User: How can a helical minibinder grip a site where greasy side chains and exposed loop backbone lie among lysines and arginines? The target is a putative 3-methyladenine DNA glycosylase from Bacillales.

Target: MRLEGAFYERDTAAVARELLGCTLVRRTEQGEIRVRLTETEAYKGAEDPASHAHRGVTPRNQLMFGACGVLYVYFIYGMHYCLNIVAHEPGAVGAVLLRGAAPLEGEALIRANRPGVPDKALLNGPGKLAKGLGIGIEWNGRDLLTDGELWVERDPAAPALPWEATPRIGISKGQELLWRFTPKKPG

Starting binder: QNETEDEKEDRIFDALMIVDQDFGDSEKAEEYYRTIYRLGNEGYAKEVYEKIKAMSDDELKAYLEKNA

Computed backbone of the complex, before any changes:
């Protein structure tokens, strides 16, 4: 079942945790790609020194301040796009960075986008995830609540995954904010 | 030194993420990105980031000219 607006209109860290185990769906002309989200990070506003929104709104980051459930995409020089889903309480600011996933369906399509990489490296980073799904800057601002080609689903019968919170990766400040989420291994 | 190609990619990307967050779309960000990307491929991405993070704008320009 596609996630609705009320899911995203909550605390960014809570949304980031609950996106773990959800299915990100990318519909292409060659078929559907479906991946299970396995790593997320929350980024907030002025209180978060690692956020694009830390110093306020800019033309690039303005989506973080707007409607929840909207995709926020940016390019990291020379390498990769990063996919973020806008999520915050009403009147707040924030987005969830999608850092990693495991393939469920359409692995051949993913591999066509990620040629020659080992299995363990297929989608285990935010740029790899975007490239594997064939998503770039033209997807910035897409509304995941209504888009016909990209959205997030959750099985309402599936239990919430146990999770761990750790410091975020690729930041220079804000390591005390444990807003990187991964599934907790059983046992 | 015995880093896989995937691990090298991750290390360089993480350093570039920091540059992106600290400098954004500023005109100087491209100079920082190029430095991290080129020298980071030599196995020093974190060390290069920490070094250039401490530099003034003039120091960074001189550094880039020497290491171009």
């Amino acid at each position: 079942m596609r996630l609705e607006g009320a899911f995203y209109e909550r605390d960014t860290a809570a949304v980031a945790r609950e996106l773990l185990g959800c299915t990100l769906v990318r519909r292409t002309e060659q078929g559907e790609i479906r991946v299970r989200l396995t790593e997320t990070e929350a980024y907030k506003g002025a209180e978060d020194p690692a956020s694009h929104a830390h110093r306020g709104v800019t033309p690039r980051n303005q989506l973080m301040f707007g409607a929840c459930g909207v995709l926020y995409v940016y390019f990291i020089y020379g390498m990769h796009y990063c996919l973020n889903i806008v999520a915050h309480e009403p009147g707040a600011v924030g987005a969830v960075l999608l850092r990693g996933a495991a393939p469920l369906e359409g692995e051949a399509l993913i591999r066509a986008n990620r040629p020659g990489v080992p299995d363990k490296a297929l989608l285990n980073g935010p740029g790899k995830l975007a490239k594997g799904l064939g998503i770039g800057i033209e997807w910035n601002g897409r509304d995941l609540l209504t888009d016909g080609e990209l959205w997030v689903e959750r099985d309402p019968a599936a239990p919430a995954l146990p999770w761990e919170a750790t410091p975020r990766i690729g930041i220079s400040k804000g390591q005390e904010l444990l807003w990187r989420f991964t599934p907790k291994k059983p046992g | 030194q015995n880093e896989t190609e995937d691990e090298k990619e991750d290390r360089i990307f993480d350093a570039l993420m920091i540059v992106d967050q600290d400098f954004g779309d500023s005109e100087k960000a491209e100079e920082y990105y190029r430095t991290i990307y080129r020298l980071g491929n030599e196995g020093y991405a974190k060390e290069v980031y920490e070094k250039i993070k401490a530099m003034s704008d003039d120091e960074l320009k001189a550094y880039l000219e020497k290491n171009a």

Reply: It has to cover nonpolar surface without stranding charged groups away from water or a partner. All structures and mutation effects here are computed, not measured.

User: What does I18E/G24W/R34M do to the binder?

Reply: It ranks far lower than the start. Originally I18 rests against target G170, I171 and S172, and R34 against target Y77. The variant has no reliable pose, so the cause is unclear.

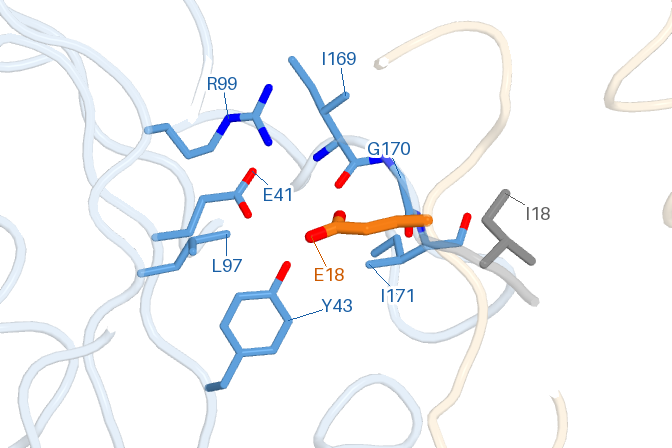
I18E overlaid on the earlier pose near target R99 and I169–I171, with the old side chain gray, the new orange and target residues blue. The close-ups each come from a single predicted structure, whose polar contacts are dashed; only those that persist from model to model count as bonds in the text.

User: And D10E/I18A/R34Y?

Reply: The modelled interface deteriorates sharply. The mutations alter D10's salt bridge to target K128 and shrink I18, but the model cannot place this binder with confidence.

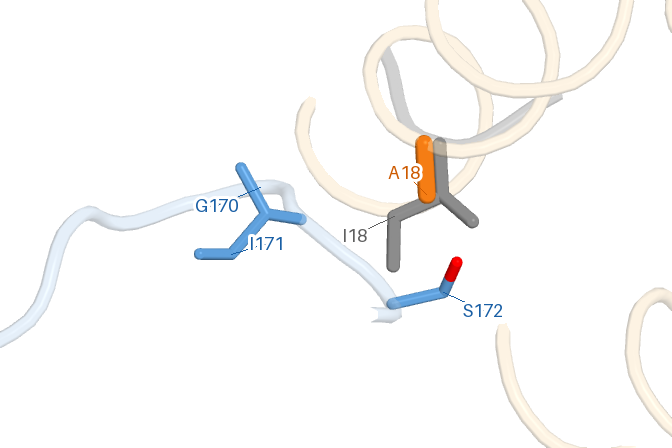
I18A beside target G170, I171 and S172.

User: What about D10Q/I18N/Q21M?

Reply: It is predicted to be strongly deleterious. Q21 originally hydrogen-bonds to the target's G170 backbone, which a methionine side chain cannot mimic. Again the pose is uncertain, and no mutation can be singled out.

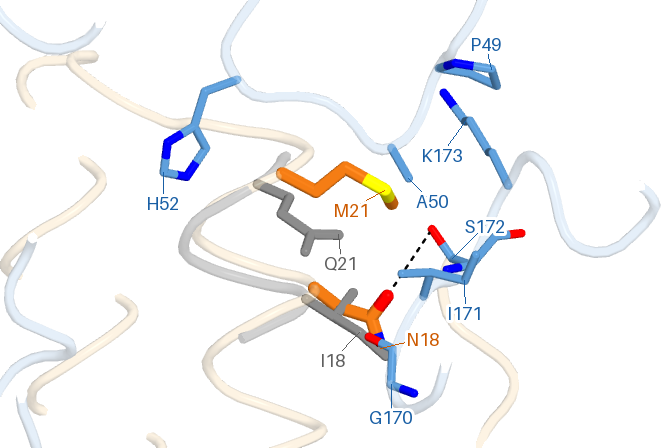
Q21M and I18N near target A50, H52 and G170–K173.

User: L16D alone?

Reply: It ranks lower. Leucine lies against target I76 and M79, while aspartate keeps only I76. Binder E9 and I12 also leave M79. A carboxylate probably suits this greasy patch poorly.

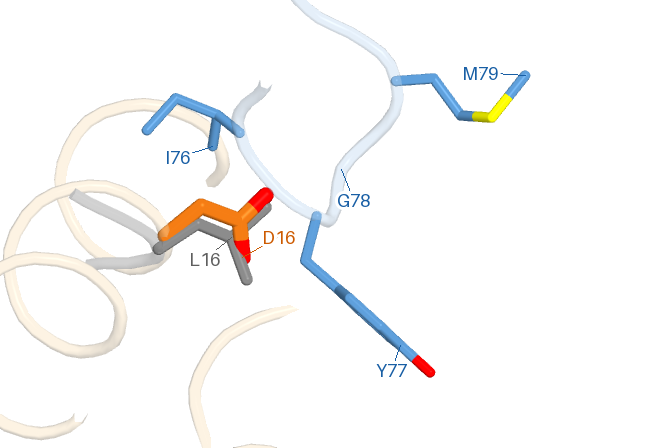
L16D beside target I76–M79.

User: And I18Q alone?

Reply: The modelled interface deteriorates. Glutamine still meets target G170 and I171 but loses S172. Branched, nonpolar isoleucine seems to fit this loop better than a flexible amide.

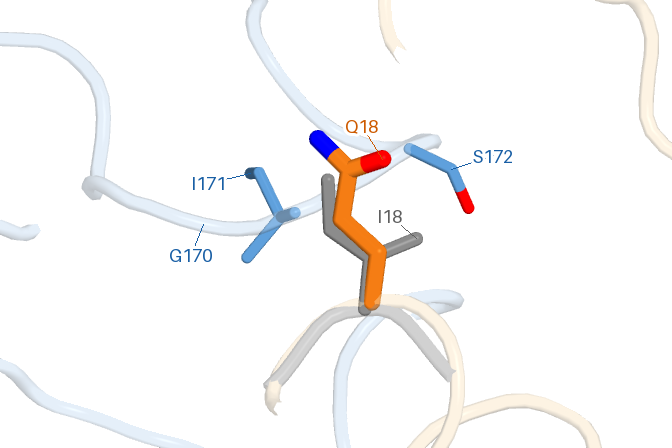
I18Q against target G170, I171 and S172.

User: What happens with D14V?

Reply: It ranks far higher and becomes the incumbent. Aspartate only grazes target R99, I169 and G170, whereas valine nestles against I169 and G170. Binder D22 also gains a salt bridge to target K173, and D25 a hydrogen bond to target T58. Closer packing on the loop may explain the gain.

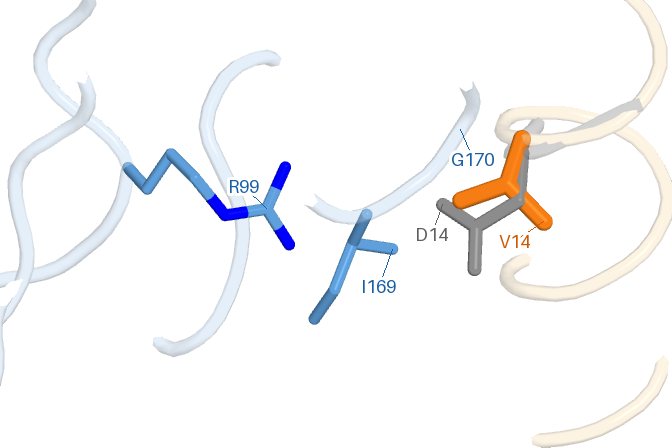
D14V near target R99, I169 and G170.

User: Adding F13M/Y37F/K46E to that?

Reply: The set is predicted to be neutral, so the incumbent stays. M13 keeps target I76 and M79 but drops phenylalanine's contacts with H80, C82 and P126. F37 loses target Y77, and position 46 stays off the interface. New packing by binder M17 and Y49 may compensate.

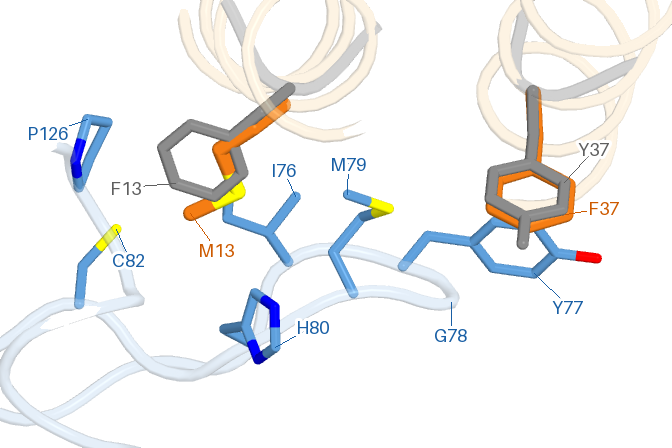
F13M and Y37F near target I76–H80, C82 and P126.

User: How does D6N/D20A/R34K fare?

Reply: It ranks far lower. D20 hydrogen-bonds to target H52, pairs with R60 and touches I76; alanine has only a backbone hydrogen bond to R60. N6 gives up the salt bridge to target K128, while K34 stays on Y77. Removing acids from a basic surface is a plausible cause, though neither is isolated.

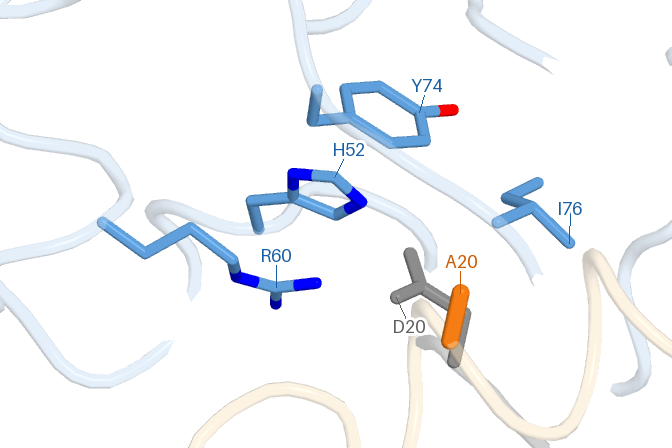
D20A near target H52, R60, Y74 and I76.

User: I18L/Q21E/Y33R?

Reply: The modelled interface deteriorates severely. In the incumbent, I18 and Q21 hold target G170 and I171, and Y33 leans on target Y77. No dependable pose shows what the replacements do.

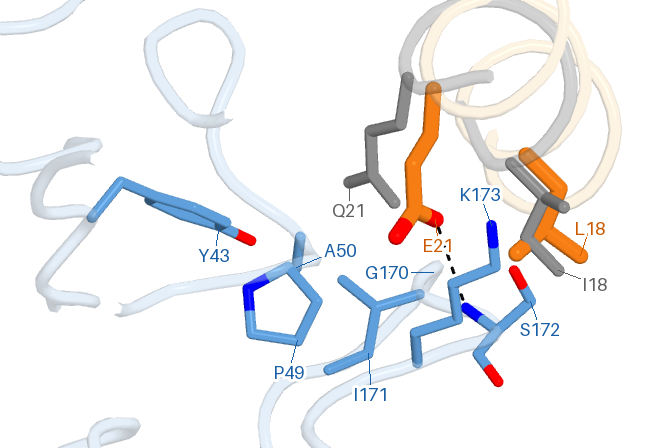
Q21E and I18L near target A50 and G170–K173.

User: What of D10Y/D25S/R34S?

Reply: This is predicted to be strongly deleterious. Y10 loses the salt bridge to target K128, and S25 abandons target T58 and R60, although S34 still reaches Y77. Lost charge pairing may be responsible.

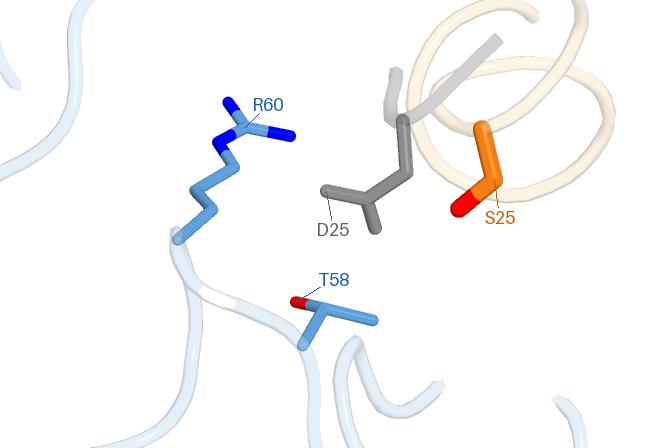
D25S near target T58 and R60.

User: And D10S by itself?

Reply: It ranks about level, leaving the incumbent in place. Serine merely brushes target K128, so that salt bridge looks dispensable. The previous design's drop therefore more likely involves the bulky tyrosine or the other mutations.

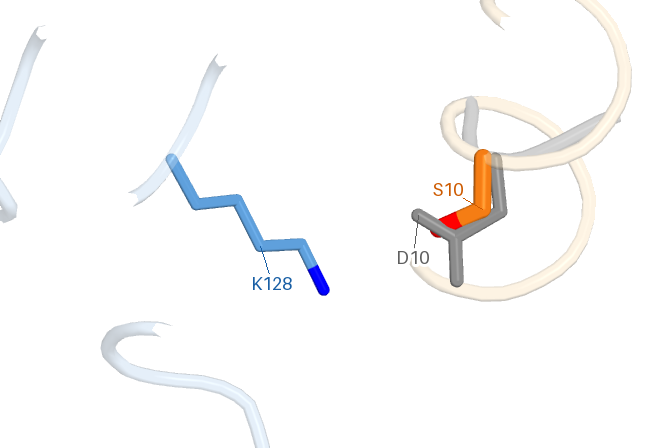
D10S beside target K128.

User: How about F13M/V14D/D22N?

Reply: It is predicted to be beneficial and becomes the incumbent. N22 trades a salt bridge with target K173 for hydrogen bonds to S172 and K173. M13 makes a smaller footprint, on target I76 and H80. The restored D14 touches target I169 but loses G170, so valine is not essential in this setting. The amide may suit the loop, but the credit belongs to the combination.

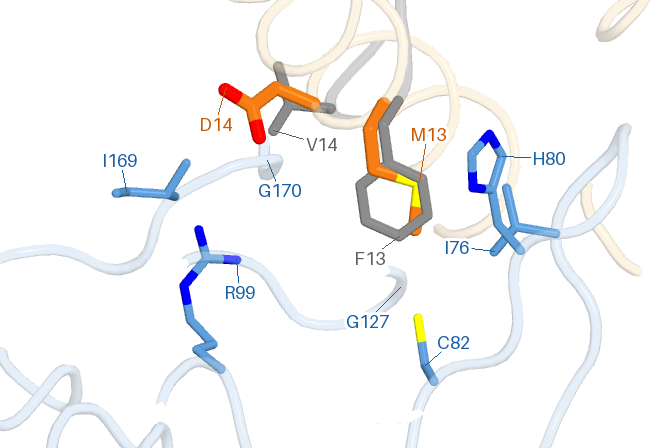
F13M and V14D near target I76, H80, C82, R99 and I169.

User: From there, M17Y/I18A/D20H?

Reply: It ranks far lower. The mutations replace M17 on target C82, I18 on G170 and I171, and D20 at H52 and R60. The resulting pose is too uncertain to explain the drop.

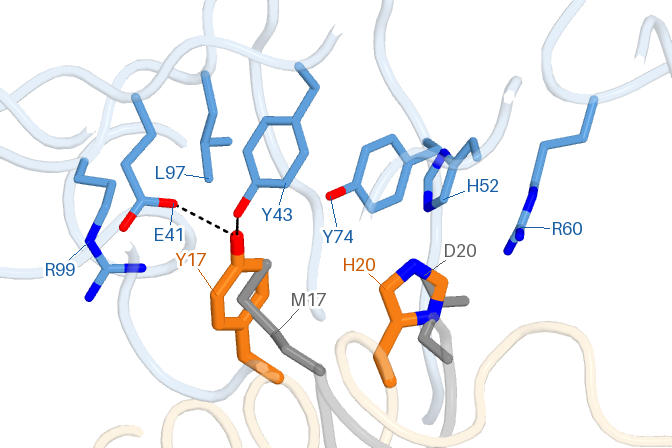
M17Y and D20H near target H52, R60, Y74 and L97.

User: And M17F/Q21F/Y33I?

Reply: The modelled interface deteriorates. F17 spreads from target C82 to Y74, I76, P126 and G170. F21 lies on target A50, S51 and H52, where glutamine made little contact, and I33 keeps Y77. However, binder D20 loses its bond to target H52, N22 to S172, and D25 to R60. The rings may gain packing at the expense of polar geometry.

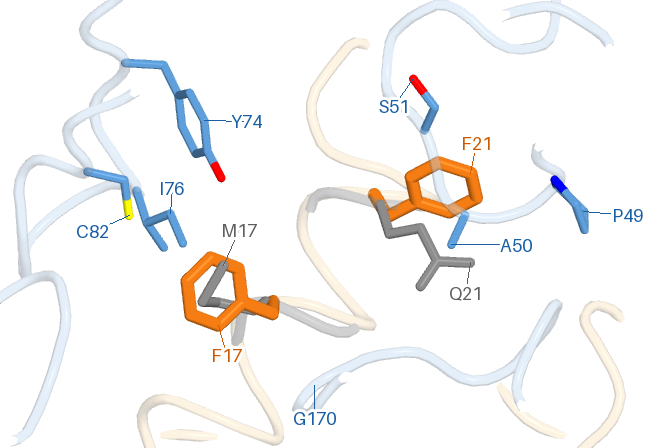
M17F and Q21F near target A50, S51, Y74, I76 and C82.

User: What does D6S do?

Reply: It is predicted to be neutral, and the incumbent stays. Aspartate sits against target P118 and A121, while serine just skims A121 and K128. This edge contact appears to matter little.

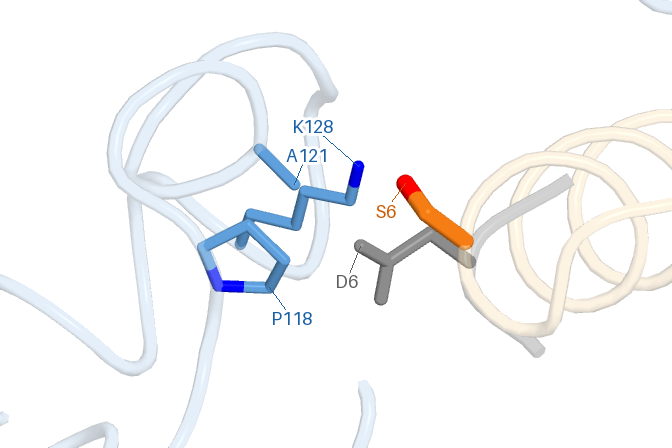
D6S near target P118, A121 and K128.

User: Which design is best overall, and what does this target want?

Reply: The F13M/V14D/D22N design, which ranks far higher than the start. Because position 14 reverts, its net mutations are F13M/D22N.

Best binder: QNETEDEKEDRIMDALMIVDQNFGDSEKAEEYYRTIYRLGNEGYAKEVYEKIKAMSDDELKAYLEKNA

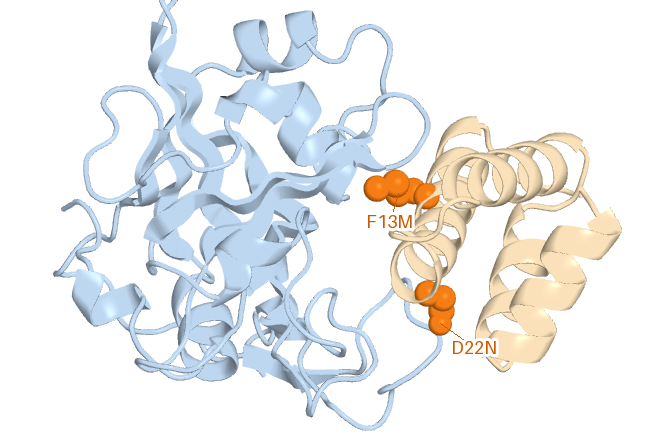
The whole final complex, with the target pale blue, the binder pale orange and side chains that differ from the start as orange spheres.

The predictions favor a first helix with nonpolar L16 on target I76 and I18 on target G170 and I171, the positions where single polar substitutions rank lower. Methionines at binder 13 and 17 cover target I76, H80 and C82, while the second helix, including Y33 and Y37, surrounds target Y77. Valine at binder 14 helps in the starting background, but aspartate works alongside M13 and N22.

Around this core, the predictions favor acids at binder 20 and 25 facing target R60, and an amide at 22 for target S172 and K173, though that evidence comes from combined mutations. Binder positions 6 and 10 each tolerate serine. They disfavor a charge at 16, replacing I18, and extra aromatic bulk that comes at the cost of the polar contacts.